Designing a minibinder against tetratricopeptide repeat protein 9C

The target, tetratricopeptide repeat protein 9C from Amphibalanus amphitrite: MAEASGTITANAKYETAFKYKQDGNEAFKAKNFKLAIRNYHKALLYIRGIDQHAVKLPAMLGNARQQRDREQRQSELTEELTGSVDALKVDTYNNLTAALLQCEDRFDLQKILEYCDEVAELSPNNQKCLFRRGQAYARAGDYEEAERCLLKARELLKEKDPAIEKLLVTCRQNLKVQHEKQRSMCRNMFGS

The starting binder, 63 residues long: MTEEEEFRKLFLEIVRDLLARIEVFKRALSRSTDPEERREFAREIKMLERRLRKVQFYYRAWQ

A model of the two together, with the target as the first chain:
Amino acid sequence: MAEASGTITANAKYETAFKYKQDGNEAFKAKNFKLAIRNYHKALLYIRGIDQHAVKLPAMLGNARQQRDREQRQSELTEELTGSVDALKVDTYNNLTAALLQCEDRFDLQKILEYCDEVAELSPNNQKCLFRRGQAYARAGDYEEAERCLLKARELLKEKDPAIEKLLVTCRQNLKVQHEKQRSMCRNMFGS
Amino acid sequence: MTEEEEFRKLFLEIVRDLLARIEVFKRALSRSTDPEERREFAREIKMLERRLRKVQFYYRAWQ
């Protein structure tokens, strides 16, 4: 483990990130969604610290010490650790979006979509991620986009998911209301 | 060291490293005359700047 004045290893950063993700999960179970969100963000910063170990330094740049430090940091990124970090990212972002959806005063459509994009970079067509997108759009009143995301999430599942089906019904009902309101408004405006 | 101090030190470590690497690639770009090499350096700079924005966002979101 690195000393207080030294650089923390990639493995140590992973262990700390995993701990904060677990603390977030415990807070989530206790319905303390603000604490859950805070812990998930702590985990993500440690995860970003691990990403620094993968950043390249061209061989012709830096002095001998800097090249040795780069090589050491890159050697810490085994295939096994990289896989574990990717899995941790996906779990953390998905749980973070779930917590944001549960916390009314923390809901932010653009923030949730950005977190879903992080998942999609690692796991294209992740079913849980598409469901969270759909939930976020529905919460924001964009029922057309919500339906698109939910239908795609449904296609990825072999079995019917009651949560997806319920939310699809809600989206379609709200779309009907929006279309009827729009049609009524057009009739009044043009006398038709 | 407090948890908040440790977290801030991690944030500063990441930011300093990202800025140093951006500067390294910007200098390399300014010296390069090979079009393919220049495109590669530009891609690296953009990727590093995106990482910097994400790190800053996560730190601010924790606040």

The site is mostly helical, with a loop spanning target residues V55 to L61. The binder's first helix runs from target L45 and Y46 toward that loop, while its second lies against target H41, R48 and Y115. All structures and outcomes here are computed predictions, not measurements. Each design is compared with the working design, the best so far, which changes only where stated.

What does R50K/Y58F do in the binder's second helix? Prediction: binding is expected to stay about the same. Neither side chain at binder position 50 holds a steady contact. F58 gives up tyrosine's hydrogen bonds to target R48 and Y93 but packs against both, so the hydroxyl seems dispensable here.

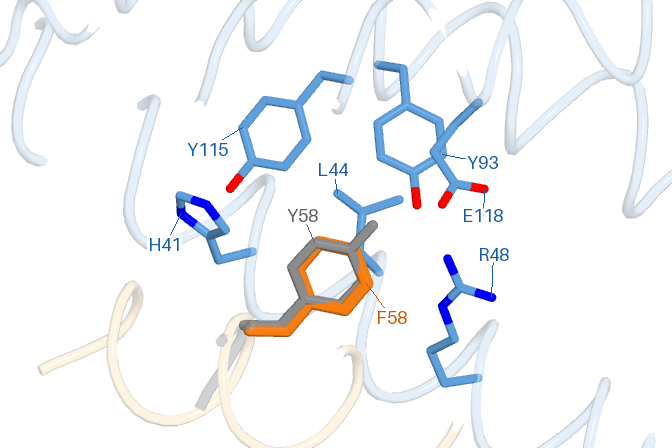
Y58F among target H41, L44, R48, Y93 and Y115, with the old side chain gray, the new one orange and target residues blue. Only one of the repeated predictions is pictured each time, with dashes for its possible hydrogen bonds; the description keeps to bonds found in a majority of the models.

What about T33S, in the loop between the binder's helices? Prediction: little change is expected. Neither threonine nor serine makes lasting contact with the target.

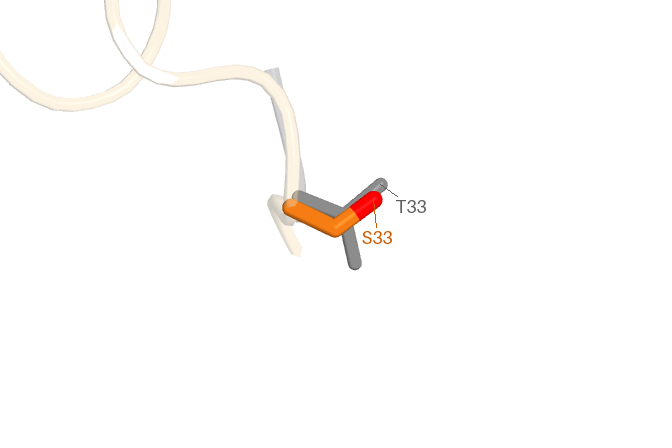
T33S, with the old binder laid onto the new pose and no target residue close enough to draw.

How does R51Q fare in the second helix? Prediction: it should leave binding much as it is. Arginine only grazes target D51, Q52 and V55. Glutamine hydrogen-bonds to target R48, but binder Y58 stops packing there, perhaps canceling the gain.

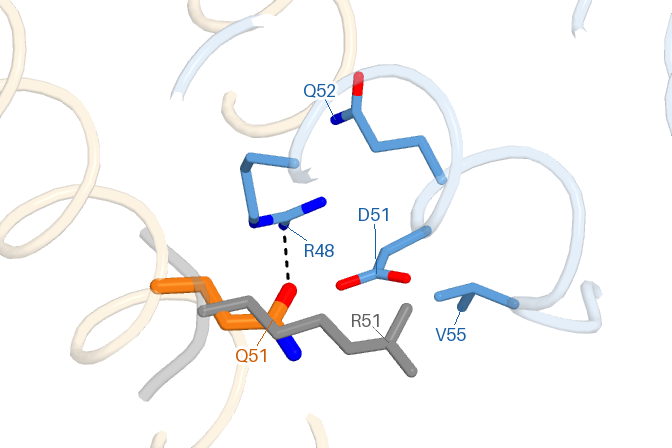
R51Q beside target R48, D51, Q52 and V55.

What follows from F25W, late in the first helix? Prediction: it is expected to help greatly, and this becomes the working design. Phenylalanine touches only target P58, whereas tryptophan covers K56, L57 and P58. Binder V24 and A28 also settle against that proline. The broader ring probably buries more of the loop, outweighing some lost contacts with target Q52.

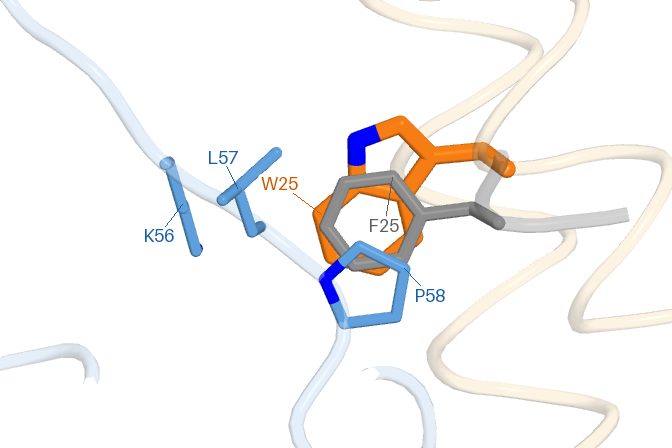
F25W against target K56, L57 and P58.

How does the first helix respond to I14T? Prediction: the substitution is expected to hurt badly. Isoleucine packs against target L45 and G49, and with threonine the binder finds no reliable placement. A smaller, polar side chain may leave this nonpolar patch poorly filled in the current design.

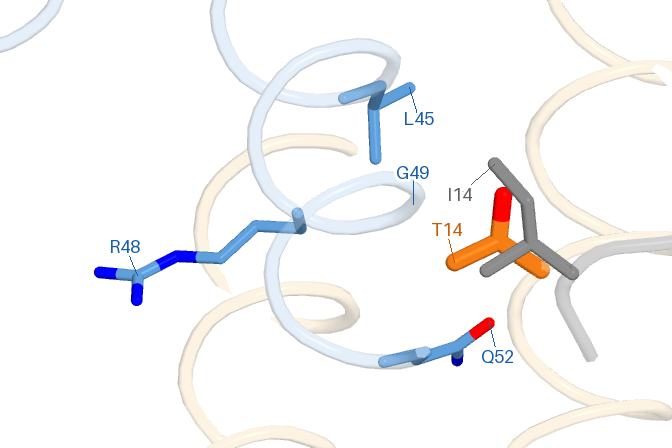
I14T near target L45, R48, G49 and Q52.

And I14V/R21E, both in that helix? Prediction: the pair should hurt severely, again leaving the binding pose uncertain. Valine shortens the side chain facing target L45 and G49. Glutamate reverses the charge of an arginine that rests on target Q52 and hydrogen-bonds to its backbone. Either could be responsible.

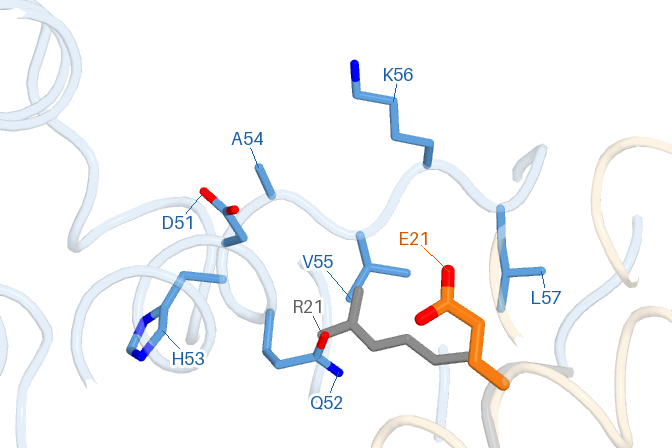
R21E alongside target residues D51 through L57.

What happens with K54Q in the second helix? Prediction: it is expected to help, and it joins F25W in the working design. Lysine forms a salt bridge with target E118 but sits near the positive R48. Neutral glutamine, which both donates and accepts hydrogen bonds, engages target R48, E114 and E118. It likely suits this mixed-charge patch by keeping polar contacts without the repulsion.

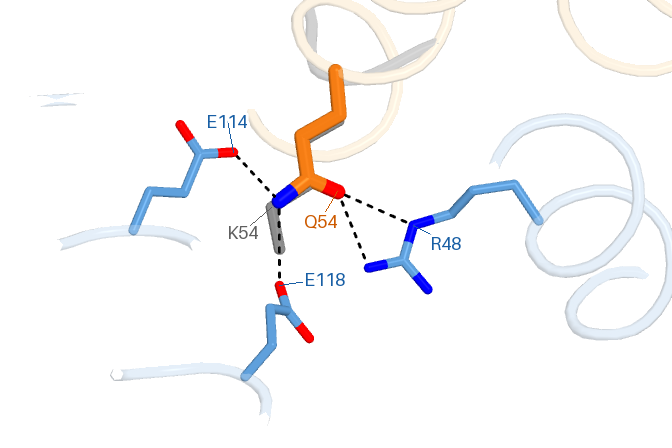
K54Q among target R48, E114 and E118.

What does V55L/W62D bring to the same helix? Prediction: together they are expected to hurt a great deal. Leucine keeps valine's packing on target L45 and R48. Tryptophan lies against target K42, and its aspartate replacement makes salt bridges with R38 and K42, while binder E3 loses its own bridge to K42. New charge pairs evidently guarantee nothing, though neither substitution can be blamed alone.

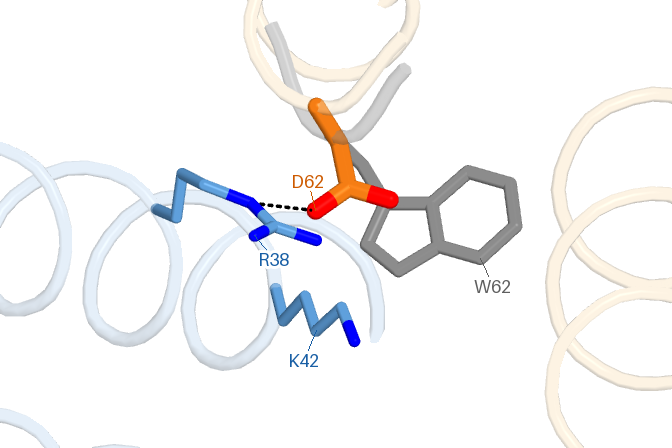
W62D next to target R38 and K42.

How about Q54K/W62E? Prediction: expect this combination to hurt heavily. Lysine trades glutamine's hydrogen bonds for a salt bridge to target E118 and again crowds the positive R48. E62 pairs with target R38. Undoing K54Q plausibly explains part of the loss, leaving glutamate's share uncertain.

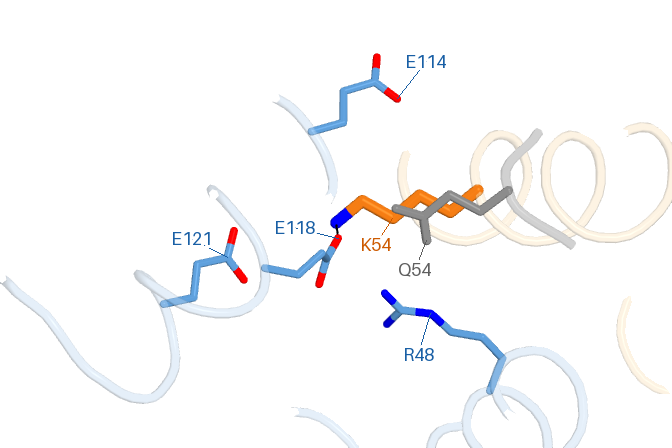
Q54K near target R48, E114, E118 and E121.

What comes of A28L/R51Y, one in each helix? Prediction: they are expected to hurt. Alanine touches target P58 and L61, but the bulkier leucine keeps only P58. Tyrosine still leans on target R48 but lacks the salt bridge to E118 that binder R51 makes in the working design. Both losses may matter.

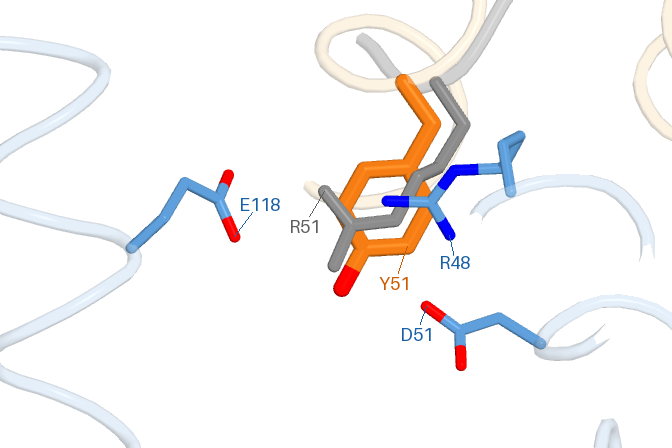
R51Y beside target R48, D51 and E118.

Where does I14P lead? Prediction: it should hurt sharply, and no dependable pose emerges. Proline replaces the side chain resting on target L45 and G49. It also cannot donate a backbone hydrogen bond, so it may distort the binder's first helix.

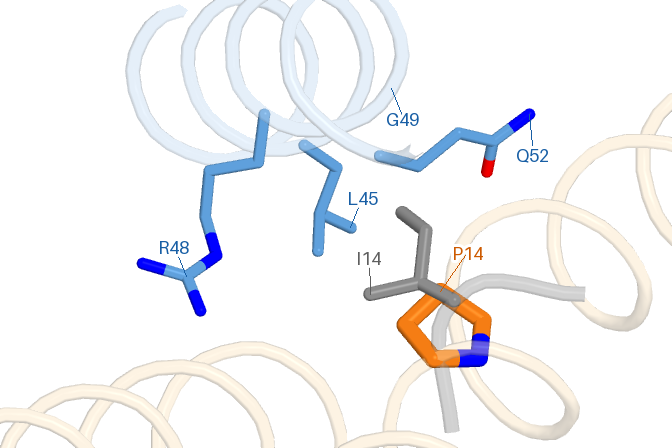
I14P near target L45, R48, G49 and Q52.

What is the effect of D17T, one turn further along? Prediction: no real difference is expected. Aspartate's salt bridge to target R73 disappears, while threonine keeps the packing on target Q52 and adds a hydrogen bond to it. The exchange appears even.

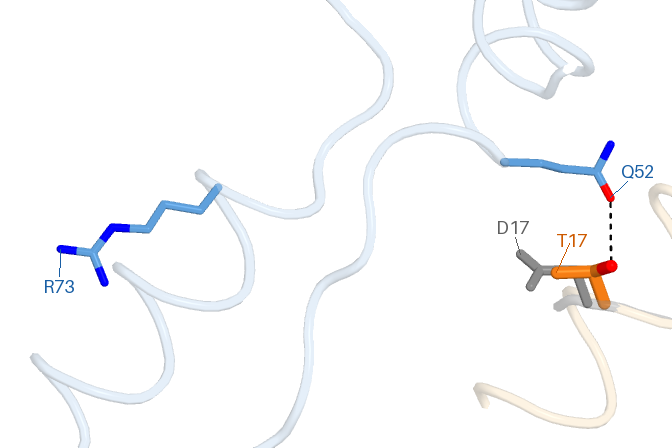
D17T with target Q52 and R73.

How does E13I/R51M do, spanning both helices? Prediction: this design is expected to hurt binding considerably. Binder position 13 hardly reaches the target before or after. Methionine loses arginine's salt bridge to target E118 and only brushes R48. That makes R51M the likelier cause, although E13I could affect the binder's own helix.

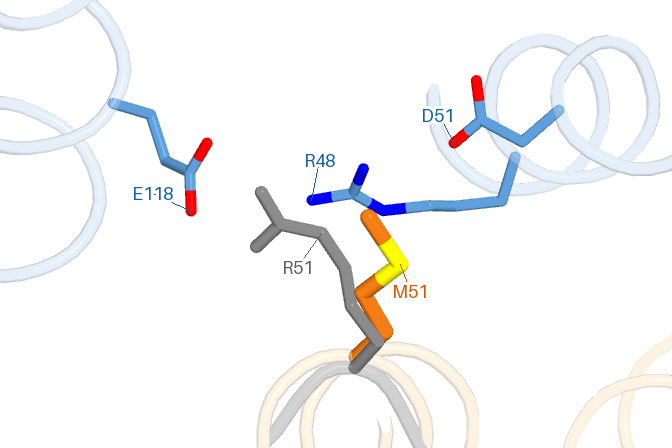
R51M beside target R48, D51 and E118.

And R51D by itself? Prediction: it is expected to hurt markedly. Aspartate gains a salt bridge to target R48, but the bridge to target E118 goes, as does binder Y58's packing on R48. An acid may be poorly placed so near the target's own D51 and E118.

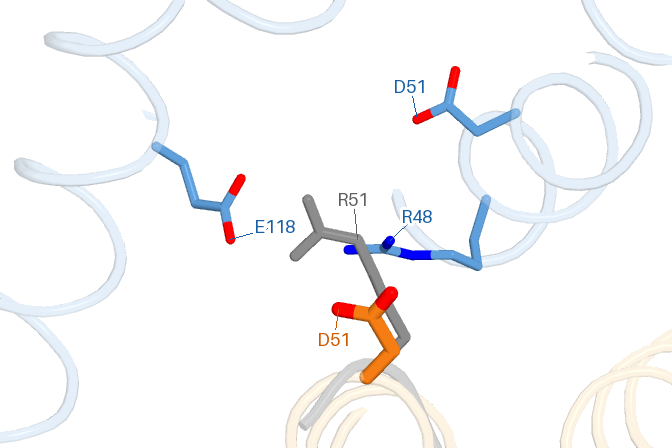
R51D among target R48, D51 and E118.

What does Q54H do in the second helix? Prediction: histidine is expected to hurt. It hydrogen-bonds to target E114 and rests against E118, but loses glutamine's hydrogen bonds to R48 and E118. The rigid ring seems less able to link the patch's opposite charges.

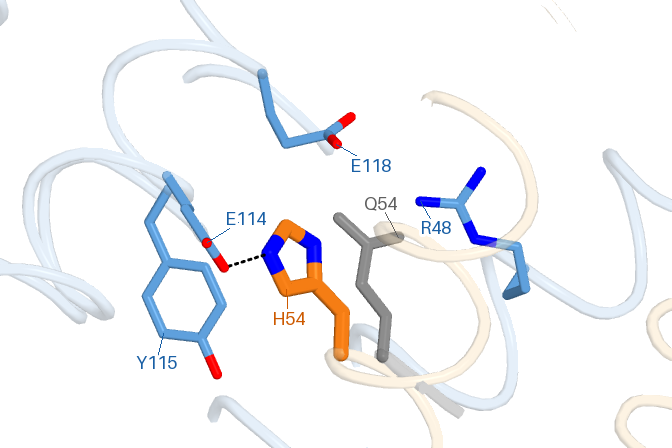
Q54H with target R48, E114, Y115 and E118.

What about V55T/W62A, toward the end of that helix? Prediction: the pair is expected to help, and both enter the working design. Threonine, similar to valine in shape, swaps packing on target L45 and R48 for a hydrogen bond to R48. Alanine fits against target H41 and K42, giving up a backbone hydrogen bond to R38. A new polar contact and a closer fit could each contribute, but the credit cannot be divided.

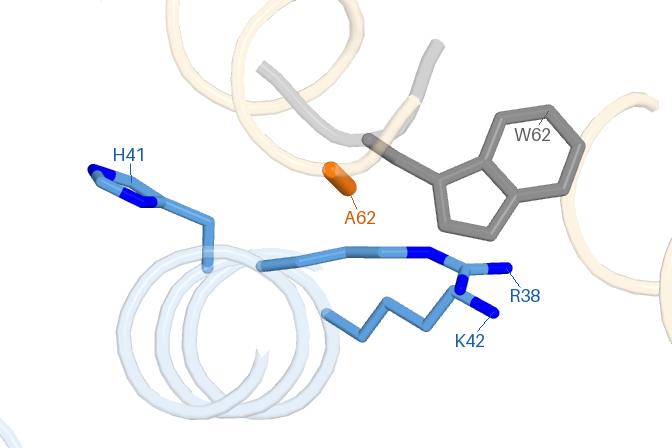
W62A near target R38, H41 and K42.

How does I14T/Y58W fare? Prediction: binding should be roughly unchanged. T14 keeps contact with target R48 but leaves L45 and G49. W58 reaches target L45 and R48 and hydrogen-bonds to Y115 in place of Y93. Since I14T was so damaging earlier, the larger ring may compensate at L45, though the intervening substitutions could also be responsible.

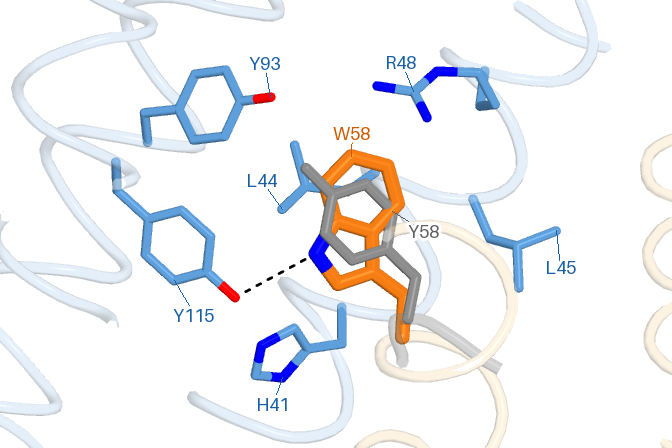
Y58W among target H41, L44, L45, R48, Y93 and Y115.

The best design overall carries F25W/K54Q/V55T/W62A. It has a confidently modeled interface and is predicted to bind far better than the start.

Its sequence: MTEEEEFRKLFLEIVRDLLARIEVWKRALSRSTDPEERREFAREIKMLERRLRQTQFYYRAAQ

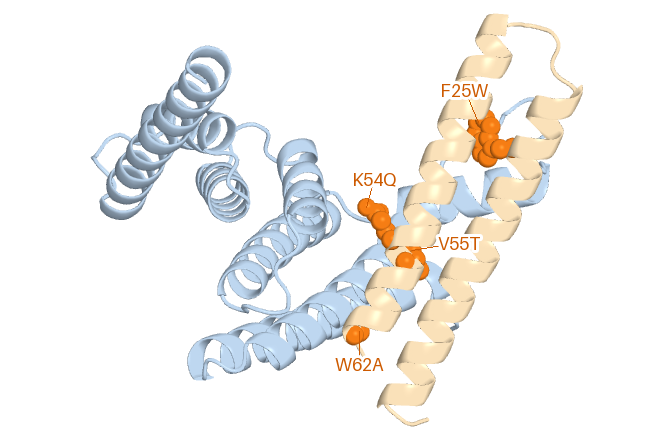
The final complex, with the target pale blue, the binder pale orange and the side chains that differ from the start as orange spheres.

So what does this target want? The predictions favor nonpolar side chains at binder positions 7, 10, 11 and 14 around target L45, with isoleucine the safest at 14. They favor tryptophan at 25 over the target's P58 loop and an aromatic ring at 58 near target H41, L44 and Y115. Target R48 appears to suit neutral hydrogen-bonding partners: glutamine at binder 54 and, on evidence from a pair, threonine at 55 with alanine at 62. Arginine is worth keeping at binder 21 and 51, although glutamine is tolerated at 51 in the starting design.

The predictions argue against proline at binder 14, shrinking that residue without other changes, aspartate at 51, and lysine or histidine at 54. Acids at 21 or 62 and hydrophobic replacements at 51 also look risky, though they appear only alongside other substitutions.